Side-chain changes in a minibinder against a putative nickel-responsive regulator

The target, a putative nickel-responsive regulator from the TACK group: MKVAIISLALPDSLLWELDRVVEDEGYSSRSEVVRASLRSFLSKRKWLTDLKGSFIATLMFTYLKGKVKADVLDVLKHEFDDVIATEVHMHLEEENCLEILVIKGKGERIKELTGKLSTLRGIEQVEVMTIPLRSEASLINEA

The starting minibinder, 75 residues long: SEEAERFLGPEGLARVRRREARAKRRARRGEIEKRPGESIESLTRRLVNALSANADLSPEVLEQVRRQVEAHLRQ

The predicted pose of the binder on its target:
């Protein structure tokens, strides 16, 4: 069995949380938790790639206001204006921001947006949830 | 911006106007500021209401969004 060794740079607070999980949930190492987390993340991306047809999804992400260039985020949203149905921006305590985008589009397009958003500097986490649709008749009545 | 108009030619003005039009489209999105001491349930309800104001979402979809938002905020 071949195992690669890598080094990761993590914010101190995230590393502390990782160590708490290792200690509290009986994992044998930081590597074990990281591996499980990566499998979960990669599995979600494969699922999005397998989506066919049109779907509704939500895209939630958080960031600190000063760590994301607003122009860059706005340009990305404009690039995907064809699939973003609505969005809400929430100002939380201490300059934390949460955004939720409701997306109507093909799985490939949703995956593309998710990927680009996840690589933006300052975005700490991105969550994607596919929302079940009723029937194709509902999609036909879209204006 | 008045100063941008004074220093820009027709092409620069057009770019400024396109940016302003895009900003106006985004202003139709919901924007929420958390109140001191506001509960997660209250924040979640306001967020879901803002989402529904700008999108035609079924009650089932809105309930799923509510659950996901609430779970995310509890993190």
């Amino acid at each position: 069995m071949k195992v690669a060794i890598i080094s990761l740079a993590l914010p101190d607070s995230l590393l502390w949380e990782l160590d708490r999980v290792v200690e509290d949930e009986g994992y044998s190492s930081r590597s074990e938790v990281v591996r499980a987390s990566l499998r979960s993340f990669l599995s979600k991306r494969k699922w999005l790639t397998d989506l066919k047809g049109s779907f509704i999804a939500t895209l939630m992400f958080t960031y600190l206001k000063g760590k994301v260039k607003a122009d860059v985020l706005d340009v990305l949203k404009h690039e995907f204006d064809d699939v973003i149905a609505t969005e809400v921006h929430m100002h939380l305590e201490e300059e934390n921001c949460l955004e939720i985008l409701v997306i109507k589009g093909k799985g490939e397009r949703i995956k593309e947006l998710t990927g680009k958003l996840s690589t933006l500097r300052g975005i700490e986490q991105v969550e994607v949830m596919t929302i079940p649709l009723r029937s194709e008749a509902s999609l036909i009545n879209e204006a | 911006s008045e100063e941008a108009e004074r220093f820009l030619g027709p092409e620069g003005l057009a770019r400024v106007r396109r940016r302003e039009a895009r900003a106006k489209r985004r202003a139709r999105r919901g924007e929420i500021e958390k109140r001191p001491g506001e509960s997660i349930e209250s924040l979640t309800r306001r967020l879901v209401n803002a989402l529904s104001a700008n999108a035609d979402l079924s009650p089932e979809v809105l309930e799923q969004v509510r659950r996901q938002v609430e779970a995310h905020l509890r993190q």

The site lay mainly on the target's β-sheet. A short binder strand paired with the backbone of target Glu87, His89 and His91, while binder helices 3 and 4 covered a hydrophobic face including target Val88, Met90, Ile100 and Met129. All structures here were modeled and all binding outcomes predicted from them, not measured. Each mutant was made from and compared with the reference, the best design so far.

The first mutant was R25K+E60G. Binder Arg25, in helix 2, hydrogen-bonded to target His78 and formed a salt bridge with Asp81; binder Glu60 had no lasting contact. Predicted stability hardly moved, and the start remained the reference. Lys25 kept only the hydrogen bond, suggesting that the bridge contributed little or was compensated elsewhere.

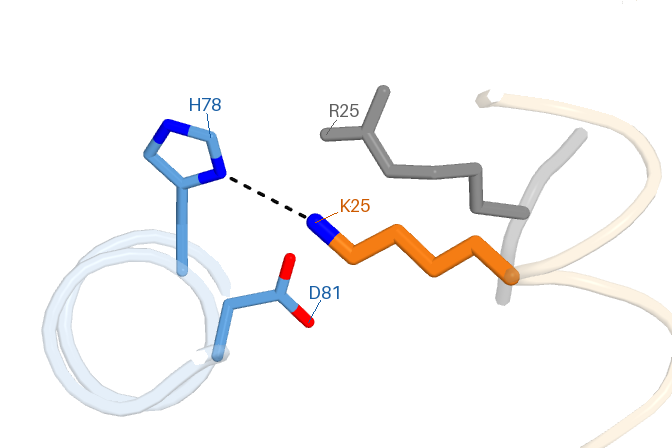
R25K near target His78 and Asp81, with the old side chain gray, the new one orange and target residues blue. Throughout, dashed lines are the polar contacts of just the one model drawn; the discussion ignores those that don't recur across predictions.

In N54R+D56P, binder Asn54 in helix 3 had grazed target Ala85 and Thr86, while Asp56 in the following loop had no steady partner. The pair was predicted to stabilize the complex and became the reference. Arg54 only brushed target Thr86 and Pro56 gained no partner, so their contacts offered no explanation. Proline may have stiffened the loop, but neither change was tested alone.

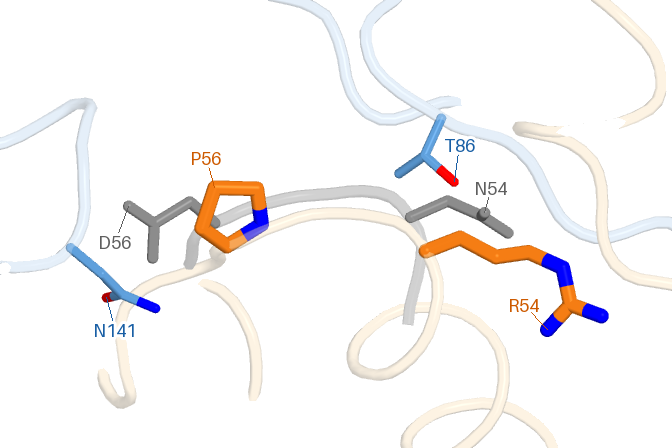
N54R+D56P with target Thr86 and Asn141.

N49D altered a helix 3 residue with no persistent target contact. It was predicted to leave stability about the same and was not kept. Asp49 likewise stayed clear of the target, probably making its charge unimportant.

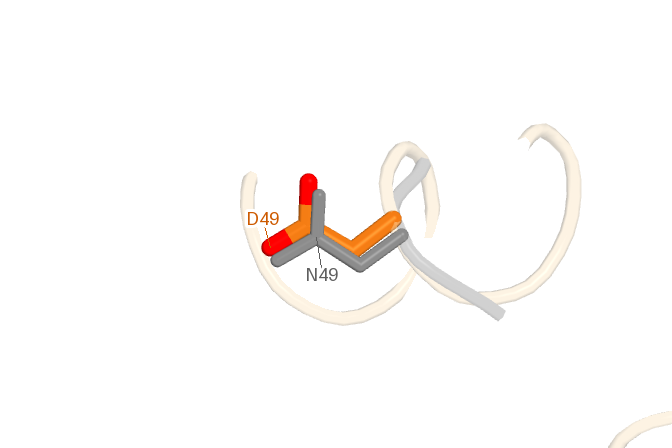
N49D, with no target residue near enough to draw.

R29I+E33L changed the binder strand, where Arg29 formed a salt bridge with target Glu87 and a hydrogen bond with His89, and binder Glu33 grazed target His91. Strong destabilization was predicted. The mutant could not be placed reliably, so its contacts were unknown; losing arginine's polar partners was one plausible cause.

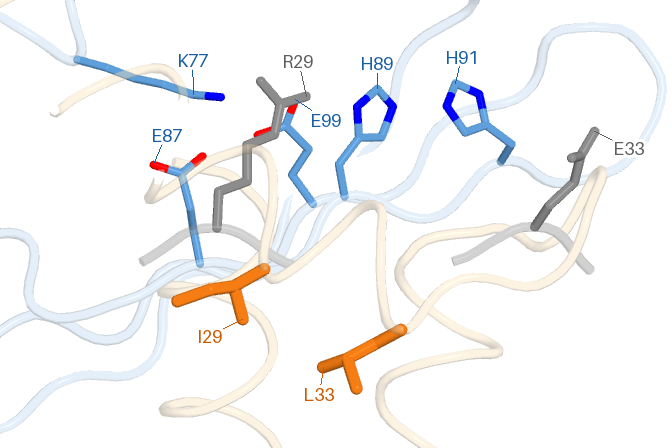
R29I+E33L laid onto the reference pose, with target Lys77, Glu87, His89, His91 and Glu99.

L57F enlarged a binder loop residue resting on target Val102. This was predicted to destabilize the complex. Phe57 still reached Val102, but the binder shifted and its Arg25 lost the bridge to target Asp81. The ring may have been too bulky for the original fit.

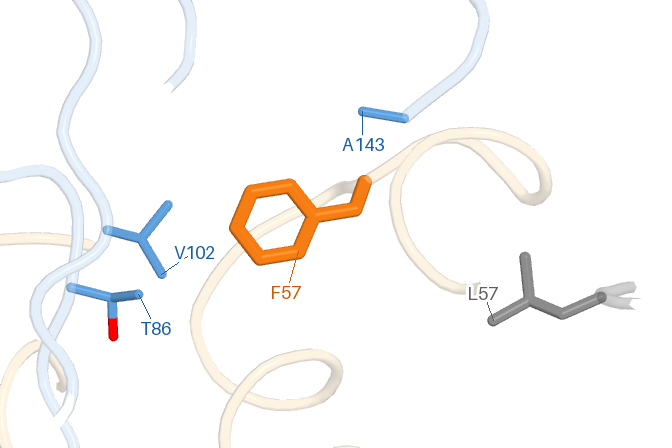
L57F with target Thr86, Val102 and Ala143, the old binder overlaid on the new pose.

V65A trimmed a helix 4 residue that leaned on target Thr58. The change was predicted to stabilize the complex and was carried forward. Ala65 only skimmed target Thr58 and Ile100, but binder Gln68 gained packing and a hydrogen bond to the Thr58 backbone, and binder Gln64 reached target Ile131. The smaller residue probably let its neighbors settle against the sheet.

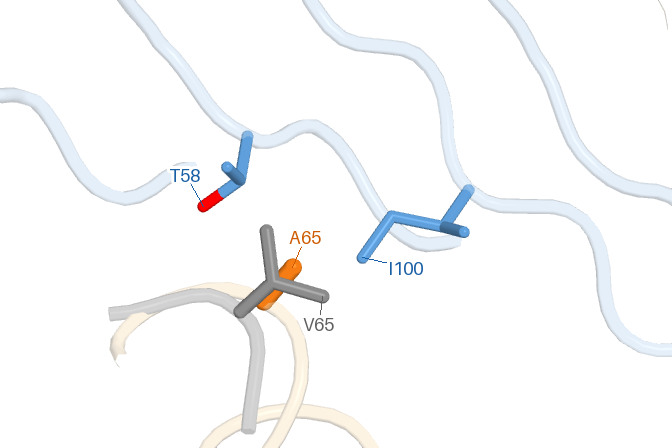
V65A with target Thr58 and Ile100.

G30Y+L47F replaced binder Gly30, backbone-paired with target Glu87 and His89, and Leu47 of helix 3, which touched target Val88. The complex was predicted to be greatly destabilized. Tyr30 kept the pairing and Phe47 added target Met90, Leu98 and Ile100, yet binder Ile32 and Glu33 lost packing. Either ring may have crowded the strand.

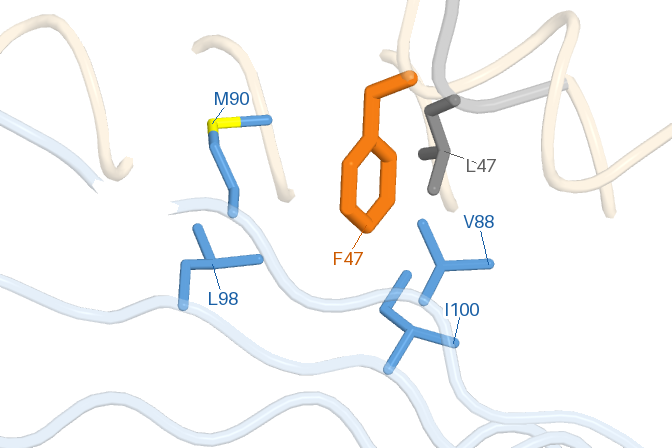
L47F with target Val88, Met90, Leu98 and Ile100.

V61T altered a helix 4 valine nestled against target Ile56 and Ile131. Marked destabilization was predicted. The binder shifted, leaving Thr61 in only faint contact with target Thr58 and Ile131. A hydroxyl in place of a methyl probably suited this nonpolar patch poorly.

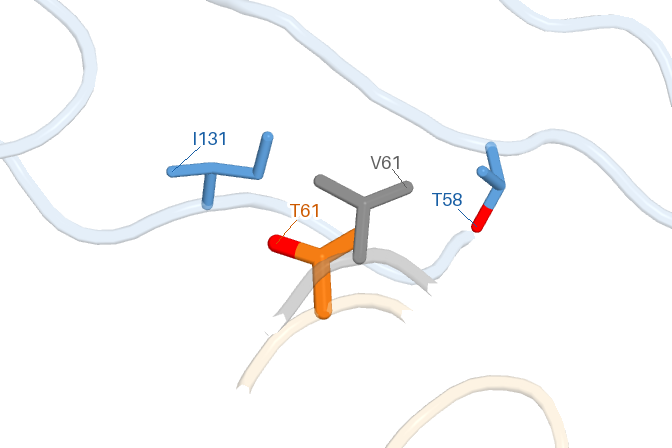
V61T with target Thr58 and Ile131, the old binder overlaid on the new pose.

Before E31L+L43D, binder Glu31 lay against target His89, and Leu43 of helix 3 against target Met90. The pair was predicted to destabilize the complex severely. Both contacts persisted, though binder Lys34 lost its salt bridge to target Glu93. Burying a carboxylate beside methionine was the likelier cost, but it was not isolated.

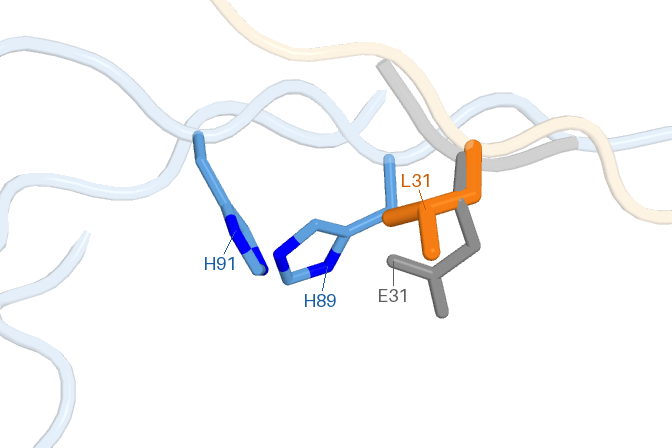
E31L with target His89 and His91.

E31F+Q64R replaced the same glutamate along with Gln64 of helix 4, which hydrogen-bonded to target Thr58 and the Met129 backbone. The prediction was a destabilized complex. In a shifted pose, Phe31 touched target Glu87 and His89, while Arg64 retained only target Ile131. The missing hydrogen bonds may have contributed.

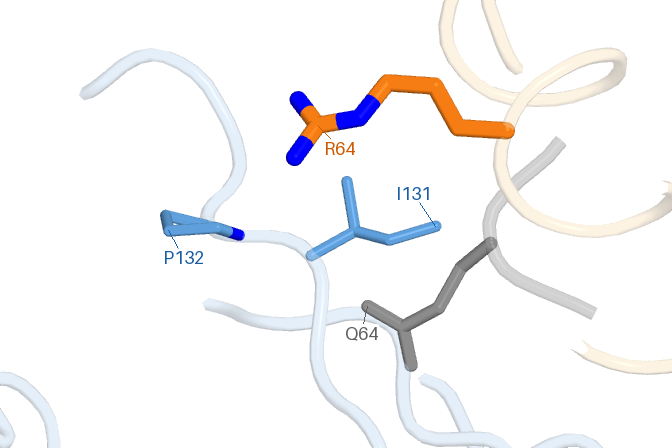
Q64R with target Ile131 and Pro132, the old binder overlaid on the new pose.

E33H+Q68Y changed binder Glu33, which rested on target His91, and binder Gln68, which hydrogen-bonded to the backbones of target Thr58 and Glu127 and to the Thr58 side chain. Together they were predicted to destabilize the complex strongly. His33 kept its contact, whereas Tyr68 lay on target Met60 and Glu127 without those bonds, a likely but unproven cause.

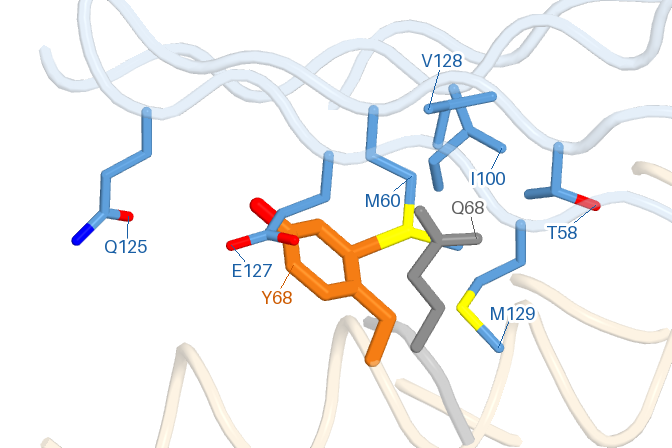
Q68Y with target Thr58, Met60, Ile100, Gln125, Glu127, Val128 and Met129.

E31A+I32V shortened adjacent binder strand residues. Glu31 had touched target His89; Ile32 had covered target Val88 and Met90 while backbone-paired with His89 and His91. Destabilization was predicted. The binder adopted a different pose, with Ala31 on target Glu87 and Val32 paired with target Glu87 and His89. The original side chains may have helped hold the strand in register.

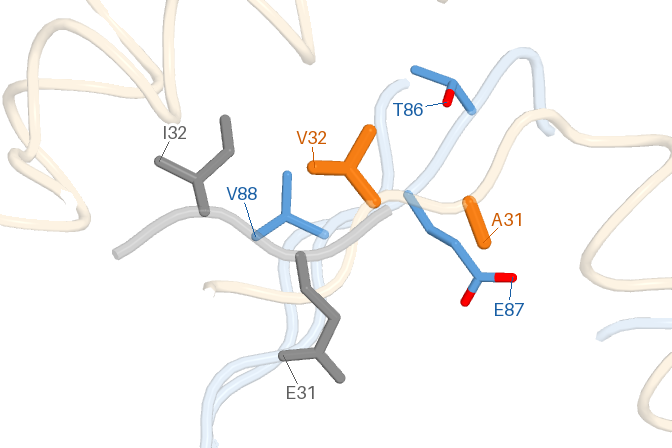
E31A+I32V with target Thr86, Glu87 and Val88, the old binder overlaid on the new pose.

K34S+R35K lay in the loop after that strand. Binder Lys34 had paired with the target His91 backbone, touched Leu92 and formed a salt bridge with Glu93; binder Arg35 had no regular partner. This mutant was predicted to destabilize the complex substantially. The pose moved, and Ser34 paired with target His89 and touched Met90, suggesting that lysine had anchored the strand's end.

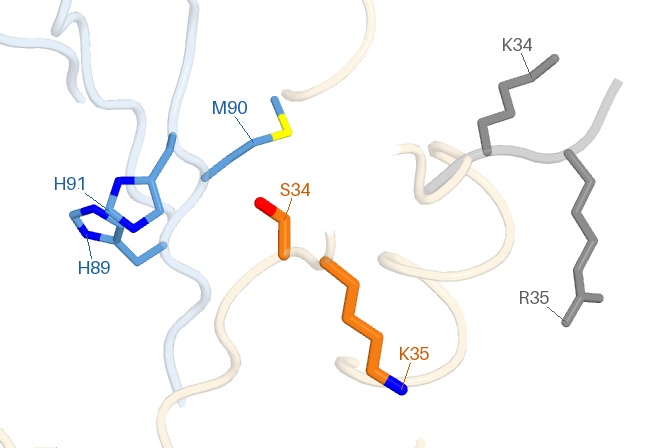
K34S+R35K with target His89, Met90 and His91, the old binder overlaid on the new pose.

I32A cut back the binder side chain spanning target Val88 and Met90. A large destabilization was predicted. Ala32 kept its backbone bonds and the Met90 contact but no longer reached Val88, so pairing apparently needed hydrophobic packing to support it.

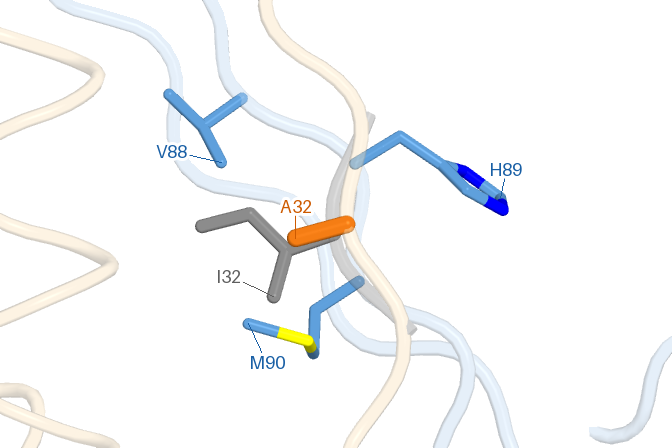
I32A with target Val88, His89 and Met90.

L73M exchanged a helix 4 residue touching target Leu92. It was predicted neither to stabilize nor to destabilize the complex appreciably, and the reference stood. Met73 held the same contact, suggesting that either nonpolar chain could serve.

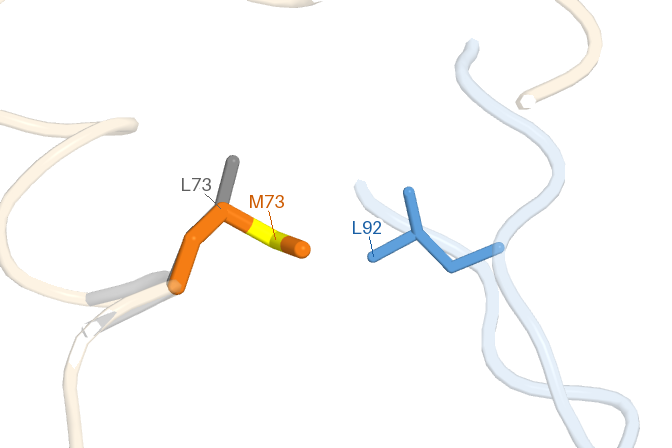
L73M with target Leu92, the old binder overlaid on the new pose.

Q64F+Q68H replaced both binder glutamines that hydrogen-bonded to target Thr58 and the sheet's backbone. The pair was predicted to destabilize the complex sharply. Phe64 lay on target Met129 and Ile131 without hydrogen bonds, while His68 bonded to target Thr58 and Glu127. Packing seemingly could not replace the lost bonds to the backbone.

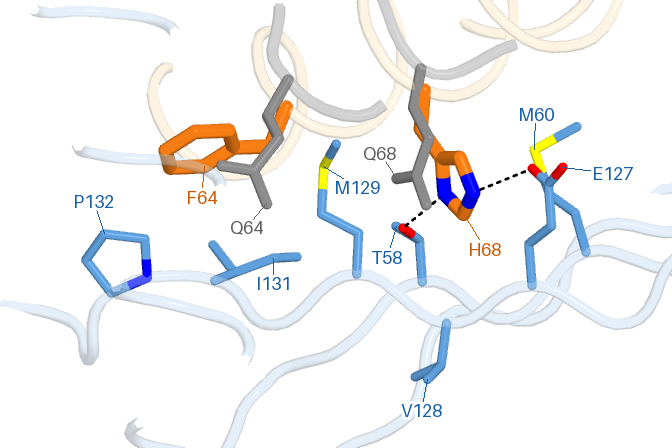
Q64F+Q68H with target Thr58, Met60, Glu127, Val128, Met129, Ile131 and Pro132, the old binder overlaid on the new pose.

Q68H alone replaced the glutamine linking the backbones of target Thr58 and Glu127. It was predicted to destabilize the complex, though less than the double change, implying an added cost from Q64F. His68 packed broadly and still bonded to target Thr58 but lost both backbone bonds, probably because a rigid ring could not match the amide's geometry.

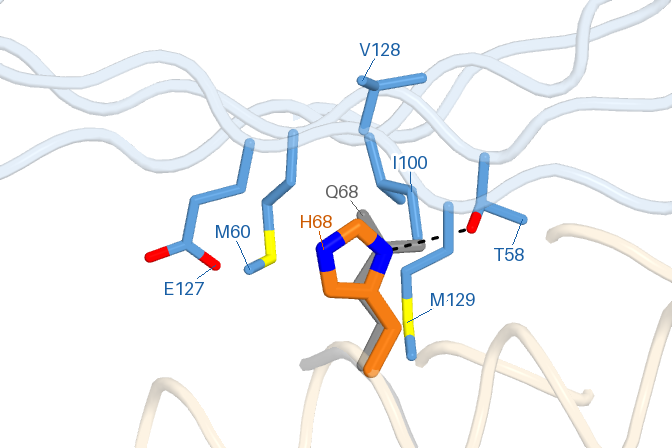
Q68H with target Thr58, Met60, Ile100, Glu127, Val128 and Met129.

The best design carried N54R+D56P+V65A and was predicted to form a far more stable complex than the start: SEEAERFLGPEGLARVRRREARAKRRARRGEIEKRPGESIESLTRRLVNALSARAPLSPEVLEQARRQVEAHLRQ

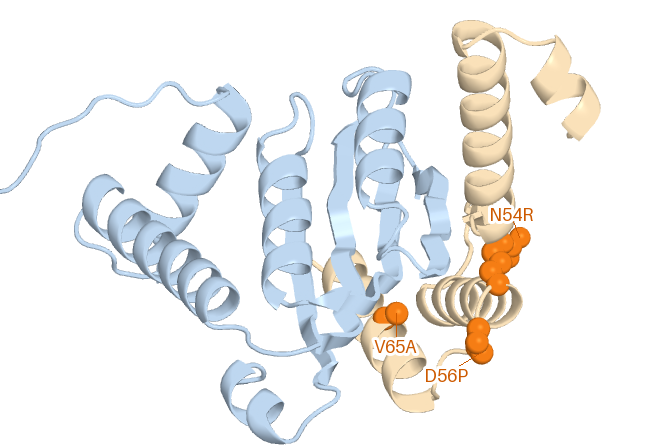
The final complex, with the target pale blue, the binder pale orange and side chains that differ from the start as orange spheres.

The predictions favored a binder strand held in register against target Glu87, His89 and His91. Binder position 32 needed a sizeable hydrophobic side chain, here isoleucine, over target Val88 and Met90. Paired changes also supported keeping binder Gly30, along with the positive charges of Arg29 and Lys34 opposite target Glu87 and Glu93.

Across the sheet face, the predictions favored aliphatic binder residues: Leu57 on target Val102, Val61 on target Ile56 and Ile131 and, less certainly, binder Leu43 and Leu47. Helix 4 did best with a small residue at 65 and glutamine at 68, and probably at 64, to hydrogen-bond with the target backbone. Binder Arg54 and Pro56 were favored as a pair, while positions 25, 49, 60 and 73 tolerated the changes tried. The predictions argued against polar groups on the hydrophobic face, aromatic rings at already fitted positions, and trading hydrogen bonds to the backbone for extra packing.